# Edits to a nanobody directed at a sigma factor domain protein

The target was the RNA polymerase sigma factor 70 region 4 type 2 domain-containing protein from Planctomycetaceae bacterium.

Target sequence: MEEIDDQTRWLDEQAPGLILFARQWVSCHADAEDVFHTAFVRFWRQRHRVRDPIPFLYRCVRSVAANWHRERVRREKRERAVNPQPLFATDQDRLAKAETDEAIEGALLRLSAEQREVVVMRIWGELTFSQIGEVLSVSPSTADTRYRSGLKHLHLELDEKVNT

Starting nanobody (the binder, numbered sequentially along its chain): QVQLQESGGGLVQAGDSLRLSCAASGRTSRILTMGWFRQAPGKEREFVAASGARIHYADSVKGRFTISRNNAKNTVYLQMNSLKPEDTAVYYCVAALLYVPPQDLTEDNFPYWGQGTQVTVSS

In silico complex, binder last:
């Protein structure tokens, strides 16, 4: 089905996870949206040639985002100020503006890049480990191991110890 | 650190409705997923419903059960309509600090559990 309404609905369902995934390389939401839209154009041109469009689209986003990140890192070496933009949607997404979102953002940023990619794809992208393996060119078992390790770190950090 | 207390269970007739509640207390500000599991006599625990980034239901309860959540009160509800004898079980409230994706809606991925509330549906 190639009707515009069906494609718009599919895009709306996938975009939040893909934009969050792009945020692993770029410093603000606007840049992540640009990365997503660039990757989507590449995906759209080849969508009929791929068996599973989801990991292909994530791979496209990853490729575009990684290139964007490399150029940005070189320029940001002169400006080391942390950009305070949140990982989750800002002004337009009032549902994501909570103290809980800030705690999750901090915990995600403290994961290794490899763990964070898998956690984001699994939780927000809802990809299977087989699909994640396609995106990262690793085995599903490797993706699973990275996910469990990353999730363990997140749980320990977010499950604040209280003097009970 | 997080305590969950279910309420609302009881004995009802087939076709009746029942509403379960679960209040979270303790350090609740970071609970991203709340939900329900159930365990029928002699069976393993099974997933019923979860409310996190999105809402998910077990196939056996879709269209009959509705999960809802009041984040300000850290409370999750399970409205159970058109109850069947097969719904008889102990219902457990569960919580996790992260969003739990549909592939991971298993008991191992919920570190916090309530004590359970009995629901009995007689024919």
């Amino acid at each position: 089905m190639e009707e515009i309404d069906d494609q718009t609905r599919w895009l709306d369902e996938q975009a939040p996870g893909l934009i969050l995934f792009a945020r692993q390389w770029v410093s603000c939401h606007a840049d992540a949206e640009d990365v997503f839209h660039t990757a989507f154009v590449r995906f759209w041109r080849q969508r009929h040639r791929v068996r599973d469009p989801i990991p292909f689209l994530y791979r496209c986003v990853r490729s575009v985002a990684a290139n964007w990140h490399r150029e940005r890192v070189r320029r940001e070496k002169r400006e080391r100020a942390v950009n305070p933009q949140p990982l989750f949607a800002t002004d337009q997404d009032r549902l994501a503006k909570a103290e809980t979102d800030e705690a999750i953002e901090g915990a995600l940023l403290r994961l290794s890049a490899e763990q964070r990619e898998v956690v984001v794809m699994r939780i927000w992208g809802e990809l299977t480990f087989s699909q994640i393996g396609e995106v990262l060119s690793v085995s599903p078992s490797t993706a699973d191991t990275r996910y469990r390790s990353g999730l363990k770190h997140l749980h320990l950090e977010l499950d604040e110890k209280v003097n009970t | 650190q997080v305590q969950l207390q279910e309420s609302g269970g009881g004995l009802v007739q087939a076709g009746d409705s029942l509403r379960l509640s679960c209040a979270a207390s303790g350090r609740t500000s970071r609970i991203l997923t709340m939900g329900w599991f159930r365990q029928a006599p002699g069976k393993e625990r099974e997933f019923v419903a979860a409310s996190g980034a999105r809402i998910h239901y077990a196939d056996s309860v879709k269209g009959r059960f509705t999960i809802s959540r009041n984040n300000a009160k850290n409370t999750v509800y399970l409205q159970m309509n058109s109850l069947k004898p097969e719904d008889t079980a102990v219902y457990y409230c569960v919580a996790a600090l992260l969003y739990v994706p549909p592939q991971d809606l298993t008991e191992d991925n919920f570190p916090y559990w309530g004590q359970g509330t009995q629901v009995t549906v007689s024919s």

Nothing was measured in the laboratory; all structures and effects on binding were computed predictions.

Candidate 1. Y99H and D104S, both in CDR3, were expected to reduce affinity relative to the starting design. Binder Tyr99 had rested against target Ile123 and Trp124, and binder Asp104 had formed a salt bridge with target Arg122. The candidate could not be placed reliably. A more polar ring or the missing negative charge could each have been responsible.

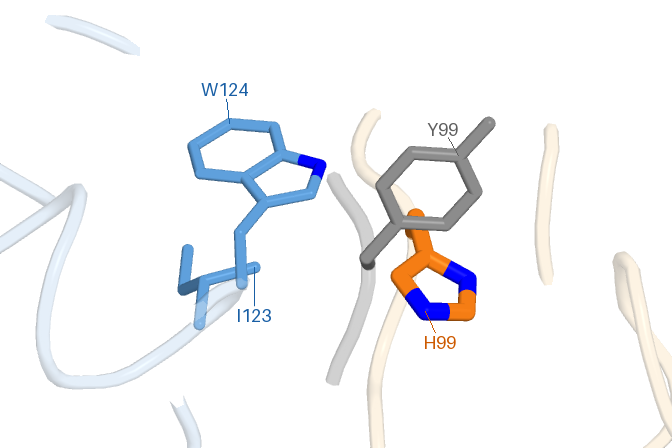
Y99H is shown with target Ile123 and Trp124, with the old side chain gray, the new one orange and target residues blue. Each close-up shows one of several predicted models, with close polar atoms joined by dashes; only those that persist from model to model count as bonds in the text.

Candidate 2. With L98P alone in CDR3, predicted affinity was lower. Binder Leu98 had packed against Leu151 and His155 on a target helix, and the new binding geometry was uncertain. Proline offers less nonpolar reach and restricts the backbone, either of which may have spoiled the fit.

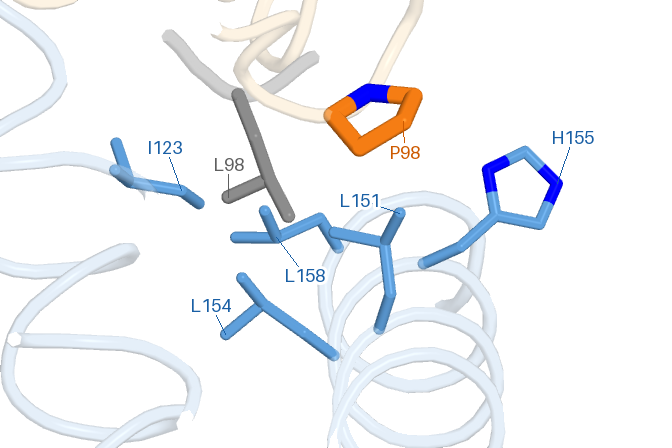
L98P is shown beside target Leu151, Leu154, His155 and Leu158.

Candidate 3. The CDR3 pair L97Y and Y99V lowered predicted affinity. Binder Leu97 had only grazed target His155, whereas binder Tyr99 had covered target Ile123 and Trp124. No dependable pose emerged, so added bulk at position 97 and altered packing at 99 both remained possible causes.

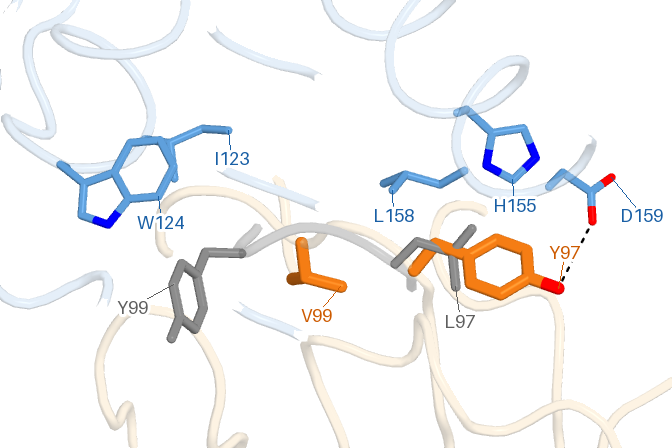
Y99V and L97Y appear with target Ile123, Trp124 and His155.

Candidate 4. R54K in CDR2, with L97M and Q103N in CDR3, was expected to reduce affinity. Target Glu126 had made a salt bridge with binder Arg54 and, through its backbone, a hydrogen bond with binder Gln103. The new contacts were unresolved. Although all three edits were conservative, the shorter lysine and asparagine may have reached this target loop less well.

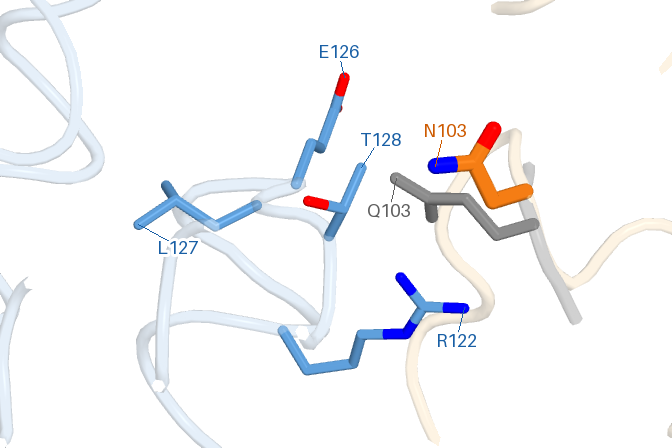
Q103N is drawn with target Arg122, Glu126, Leu127 and Thr128.

Candidate 5. After the CDR3 edits L98I, D104N and N109H, predicted affinity was much lower. Binder Leu98 had lain against target Leu151 and His155, binder Asp104 had paired with target Arg122, and binder Asn109 had lacked a steady partner. The complex was not modelled with confidence. Changed branching at 98 and lost charge at 104 were plausible causes, but neither was isolated.

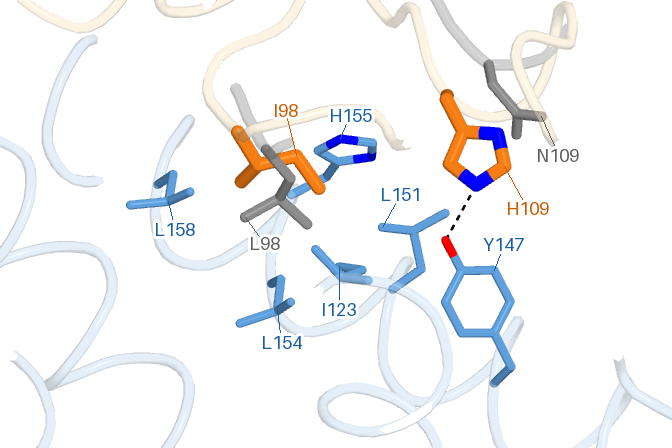
L98I and N109H are shown with target Tyr147, Leu151 and His155.

Candidate 6. N109G in CDR3 left predicted affinity about the same. Neither asparagine nor glycine held a lasting contact with the target, which probably explained the tolerance. Binder Leu98 lost its packing against target Leu151 at no evident cost. The edit was not kept.

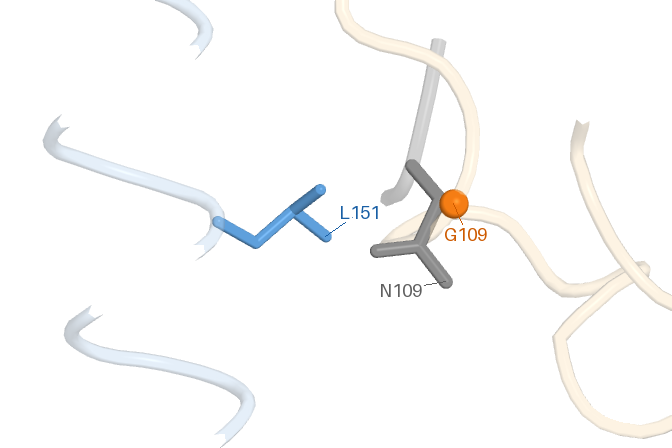
N109G is shown with target Leu151.

Candidate 7. R30D, R54S and L97F, one in each CDR, were expected to reduce affinity greatly. Binder Arg30 had leaned on target Leu158, binder Arg54 had paired with target Glu126, and binder Leu97 had brushed target His155. No reliable placement was found. Removing two positive charges and adding a negative one may have suited this glutamate-rich site poorly, although the phenylalanine could also have contributed.

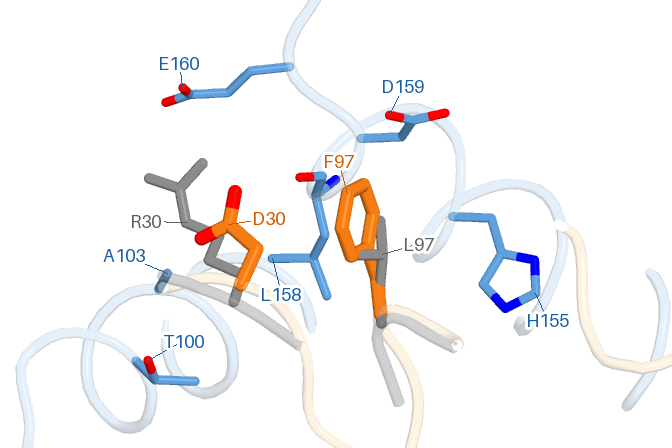
R30D and L97F are laid onto the earlier design's pose, with target Thr100, Ala103, His155 and Leu158.

Candidate 8. Combining R27Y and R30N in CDR1 with L98W in CDR3 gave lower predicted affinity. Binder Arg27 had scarcely reached target Val162, while binder Arg30 and Leu98 had packed along the target helix bearing Leu151, His155 and Leu158. Tryptophan may have been too bulky there, but the uncertain pose and accompanying edits left this open.

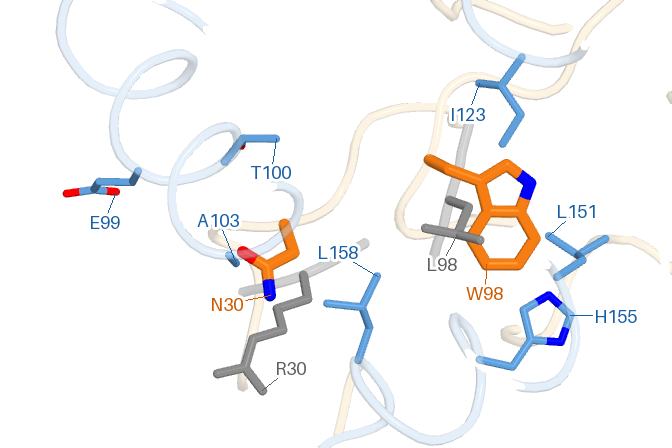
R30N and L98W appear with target Leu151, His155 and Leu158.

Candidate 9. For L97S and D104E in CDR3, predicted affinity was lower. The edits affected a marginal contact with target His155 and the salt bridge to target Arg122, respectively, and the resulting arrangement was unclear. Glutamate preserved the charge, so its extra length or the loss of the nonpolar leucine may have mattered.

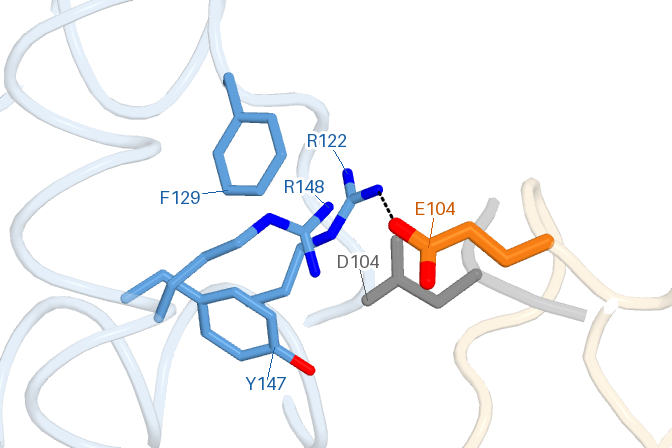
D104E is drawn with target Arg122, Phe129, Tyr147 and Arg148.

Candidate 10. The CDR1 edits R27Y and L32Y were expected to reduce affinity. Binder Arg27 and Leu32 had made only glancing contact with target Val162 and Ile104, respectively, and the tyrosines could not be positioned reliably. These contacts did not explain the result. The starting design remained the best design so far.

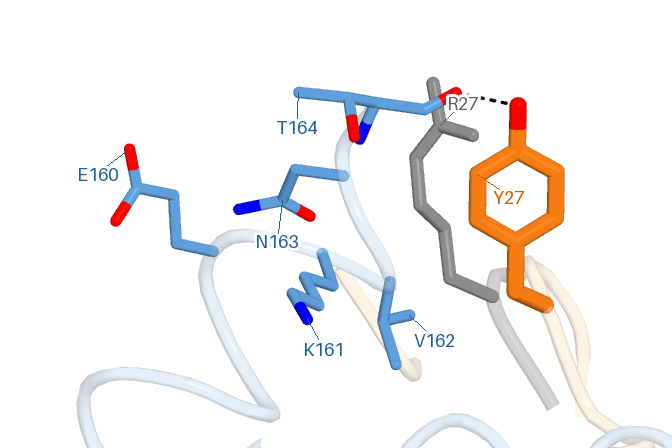
R27Y is shown with target Glu160, Lys161, Val162 and Asn163.

Candidate 11. With A53Y alone in CDR2, predicted affinity was higher. Binder Ala53 had made no steady contact, whereas the tyrosine packed against target Trp124. The pose shifted, and binder Arg30 lost its packing with target Leu158. The larger ring probably helped by reaching nonpolar surface that a methyl group could not. A53Y was carried forward.

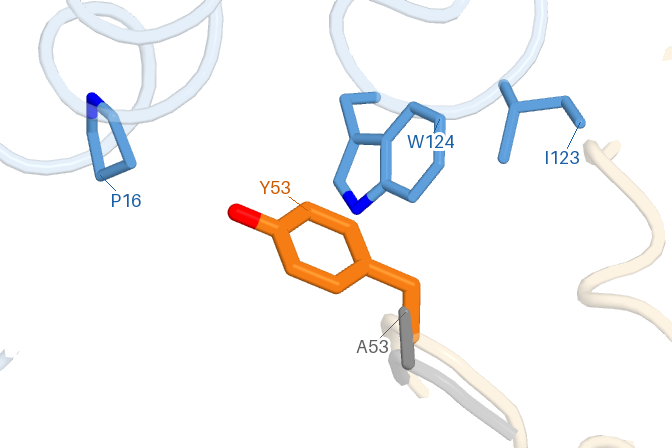
A53Y is shown with target Pro16, Ile123 and Trp124.

Candidate 12. Adding L32K in CDR1 and Y99P in CDR3 was expected to enhance affinity. In the shifted pose, binder Leu32 had packed against target Thr100 and Ile104. Lysine kept that packing, extended it to target Glu99 and hydrogen-bonded to the Glu99 backbone, as suits a long carbon chain ending in an amine. Binder Pro99 retained the tyrosine's contacts with target Ile123 and Trp124, and binder Leu98 gained packing against target Ile104. Proline may have steadied the loop, but the edits were not tested separately. Both were kept.

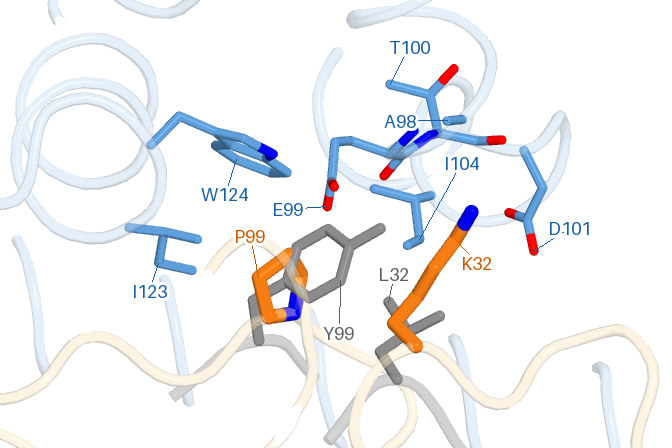
L32K and Y99P appear with target Glu99, Thr100, Ile104, Ile123 and Trp124.

Candidate 13. When L98P and N109G were made together in CDR3, predicted affinity was much lower than for the best design so far. Binder Leu98 had nestled among target Ile104, Leu154 and Leu158; proline met only His155 and Leu158. Binder position 109 lost a faint contact with target Leu151, and a new salt bridge from binder Arg27 to target Glu160 did not compensate. Candidates 2 and 6, although built on the starting design, pointed to L98P as the likelier cause, perhaps through lost hydrophobic packing.

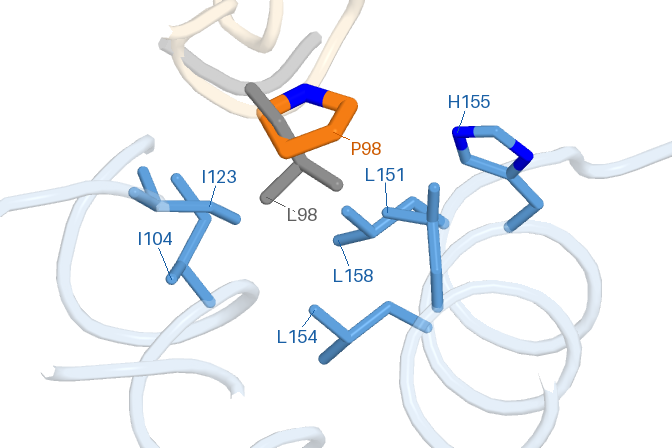
L98P is drawn with target Ile104, Leu154, His155 and Leu158.

Candidate 14. L98Q and P99V in CDR3 were expected to reduce affinity sharply. Together, binder Leu98 and Pro99 had covered target Ile104, Ile123, Trp124, Leu154 and Leu158. The candidate had no trustworthy pose. A polar amide probably matched this hydrophobic surface poorly, and valine may have changed the loop's shape. Candidate 12 remained the best design so far.

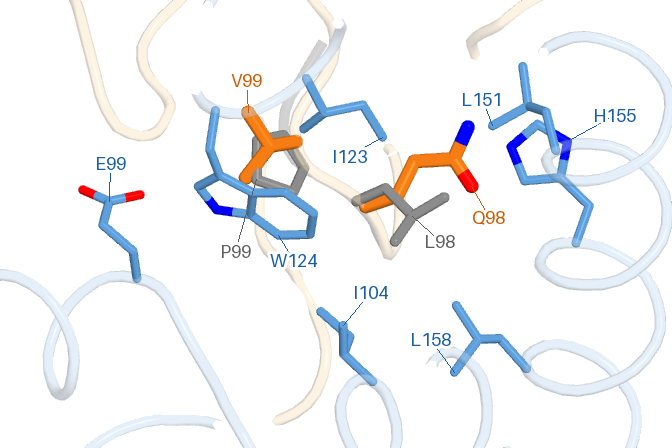
L98Q and P99V are laid onto the earlier design's pose, with target Ile104, Ile123, Trp124 and Leu158.

Candidate 15. S29D, G52R and P102H, one in each CDR, gave higher predicted affinity. Binder Gly52 had hardly touched target Glu99; arginine packed against it, formed a salt bridge with it and hydrogen-bonded to the backbone of target Ile123. Binder His102 kept the proline's packing against target Glu126 and added side-chain and backbone hydrogen bonds, which proline cannot donate. Binder position 29 had no steady partner before or after.

Elsewhere, binder Tyr53 moved from target Trp124 to Leu95, and binder Pro99 and Pro101 gained packing against target Glu99 and Glu126, respectively. Target Glu126 lost its packing with binder Arg54 and its hydrogen bond with binder His56. The new polar contacts with the two glutamates plausibly drove the gain, although no edit was isolated. All three were carried forward.

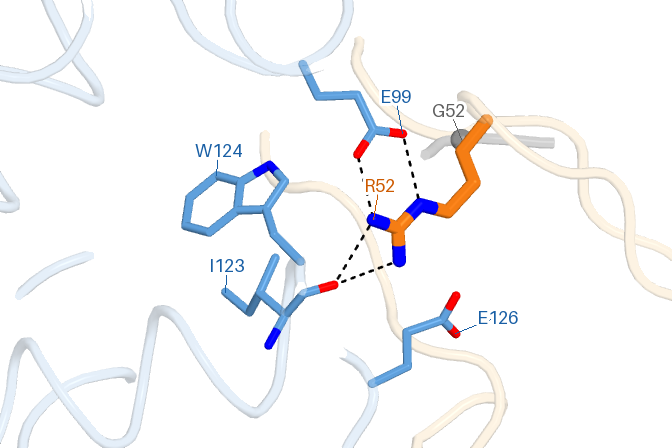
G52R is shown with target Glu99, Ile123, Trp124 and Glu126.

Candidate 16. Y53K and R54N in CDR2, with D108H in CDR3, left predicted affinity essentially unchanged. Binder Lys53 still packed against target Glu99 but lost the backbone hydrogen bond to it and the contact with target Leu95. Binder Asn54 lacked the arginine's bonds to target Glu13 and Glu126, and binder position 108 merely exchanged light contacts. Gains elsewhere may have offset these losses: binder Arg52 formed a salt bridge with target Glu126, and binder Gln1 and Arg27 engaged target Val162. The edits were not kept.

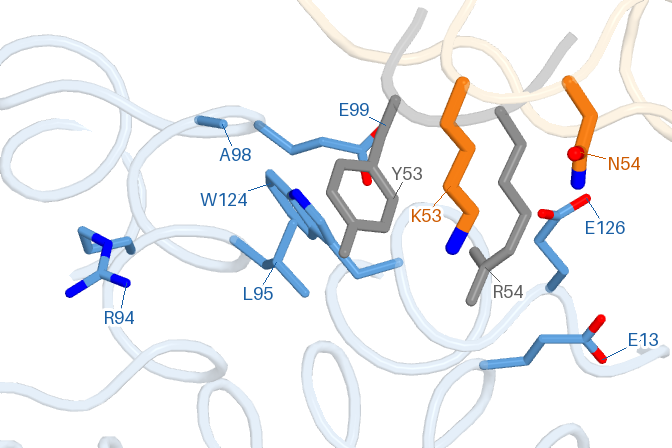
Y53K and R54N appear with target Glu13, Leu95, Glu99 and Glu126.

Candidate 17. R52K in CDR2, with P101R and H102N in CDR3, was expected to reduce affinity. The pose shifted, and binder Lys52 and Asn102 held none of their predecessors' contacts with target Glu99, Ile123 and Glu126. Binder Arg101 took over the salt bridge to target Glu99 and the hydrogen bond to target Ile123, but lacked the proline's packing against target Arg122. Binder Lys32 and Tyr53 also lost contacts with target Glu99. New contacts with target Ala103 and His155 apparently did not make up the difference.

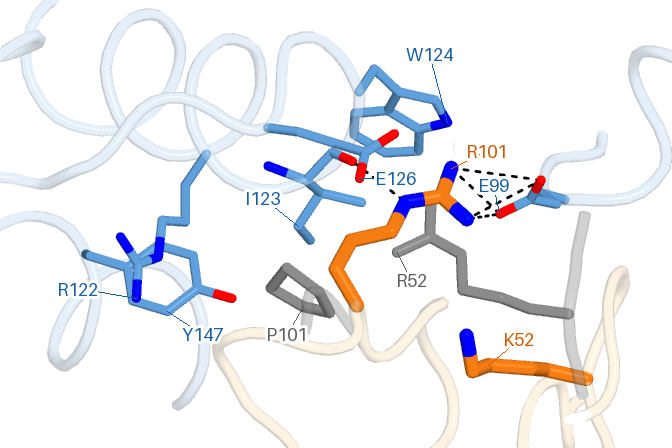
P101R and R52K are drawn with target Glu99, Arg122, Ile123 and Glu126.

Candidate 15 was the best design overall, carrying S29D, L32K, G52R, A53Y, Y99P and P102H. Its predicted affinity was much higher than that of the starting design, and its interface was modelled with confidence.

Final sequence: QVQLQESGGGLVQAGDSLRLSCAASGRTDRIKTMGWFRQAPGKEREFVAASRYRIHYADSVKGRFTISRNNAKNTVYLQMNSLKPEDTAVYYCVAALLPVPHQDLTEDNFPYWGQGTQVTVSS

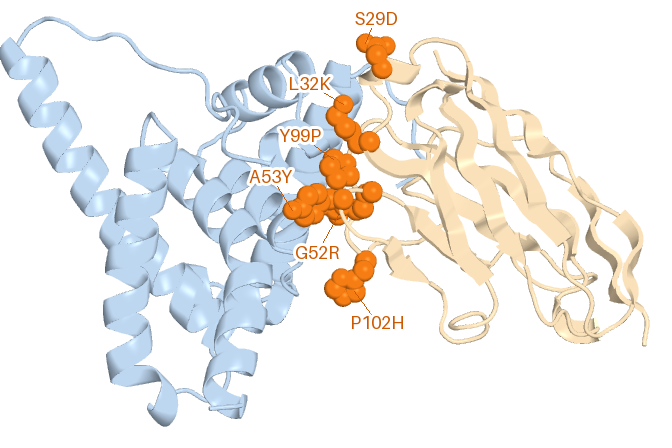
The final complex is shown with the target pale blue, the binder pale orange and side chains that differ from the start as orange spheres.

The predictions favored a hydrophobic CDR3 center bordered by polar contacts. At the center, binder Leu98 met target Ile104, Leu154 and Leu158, while binder Pro99 and Pro101 covered the target surface around Ile123 and Trp124. Position 99 did not need to be aromatic.

At the border, the predictions favored positive charges and hydrogen-bond donors facing acidic target residues: binder Lys32 at target Asp101, binder Arg52 at target Glu99, and binder Arg54, His102 and Gln103 around target Glu126. Binder Asp104 supplied the negative partner for target Arg122. Tyrosine at binder position 53 was the only gain shown by a single edit, although it and Arg54 were later replaceable when other contacts formed.

The predictions argued against replacing binder Leu98, particularly with proline. Less directly, because other edits accompanied them, they also disfavored histidine or valine at binder position 99, changes to binder Asp104, and removing the glutamate-facing side chains of binder Arg52 and His102 together.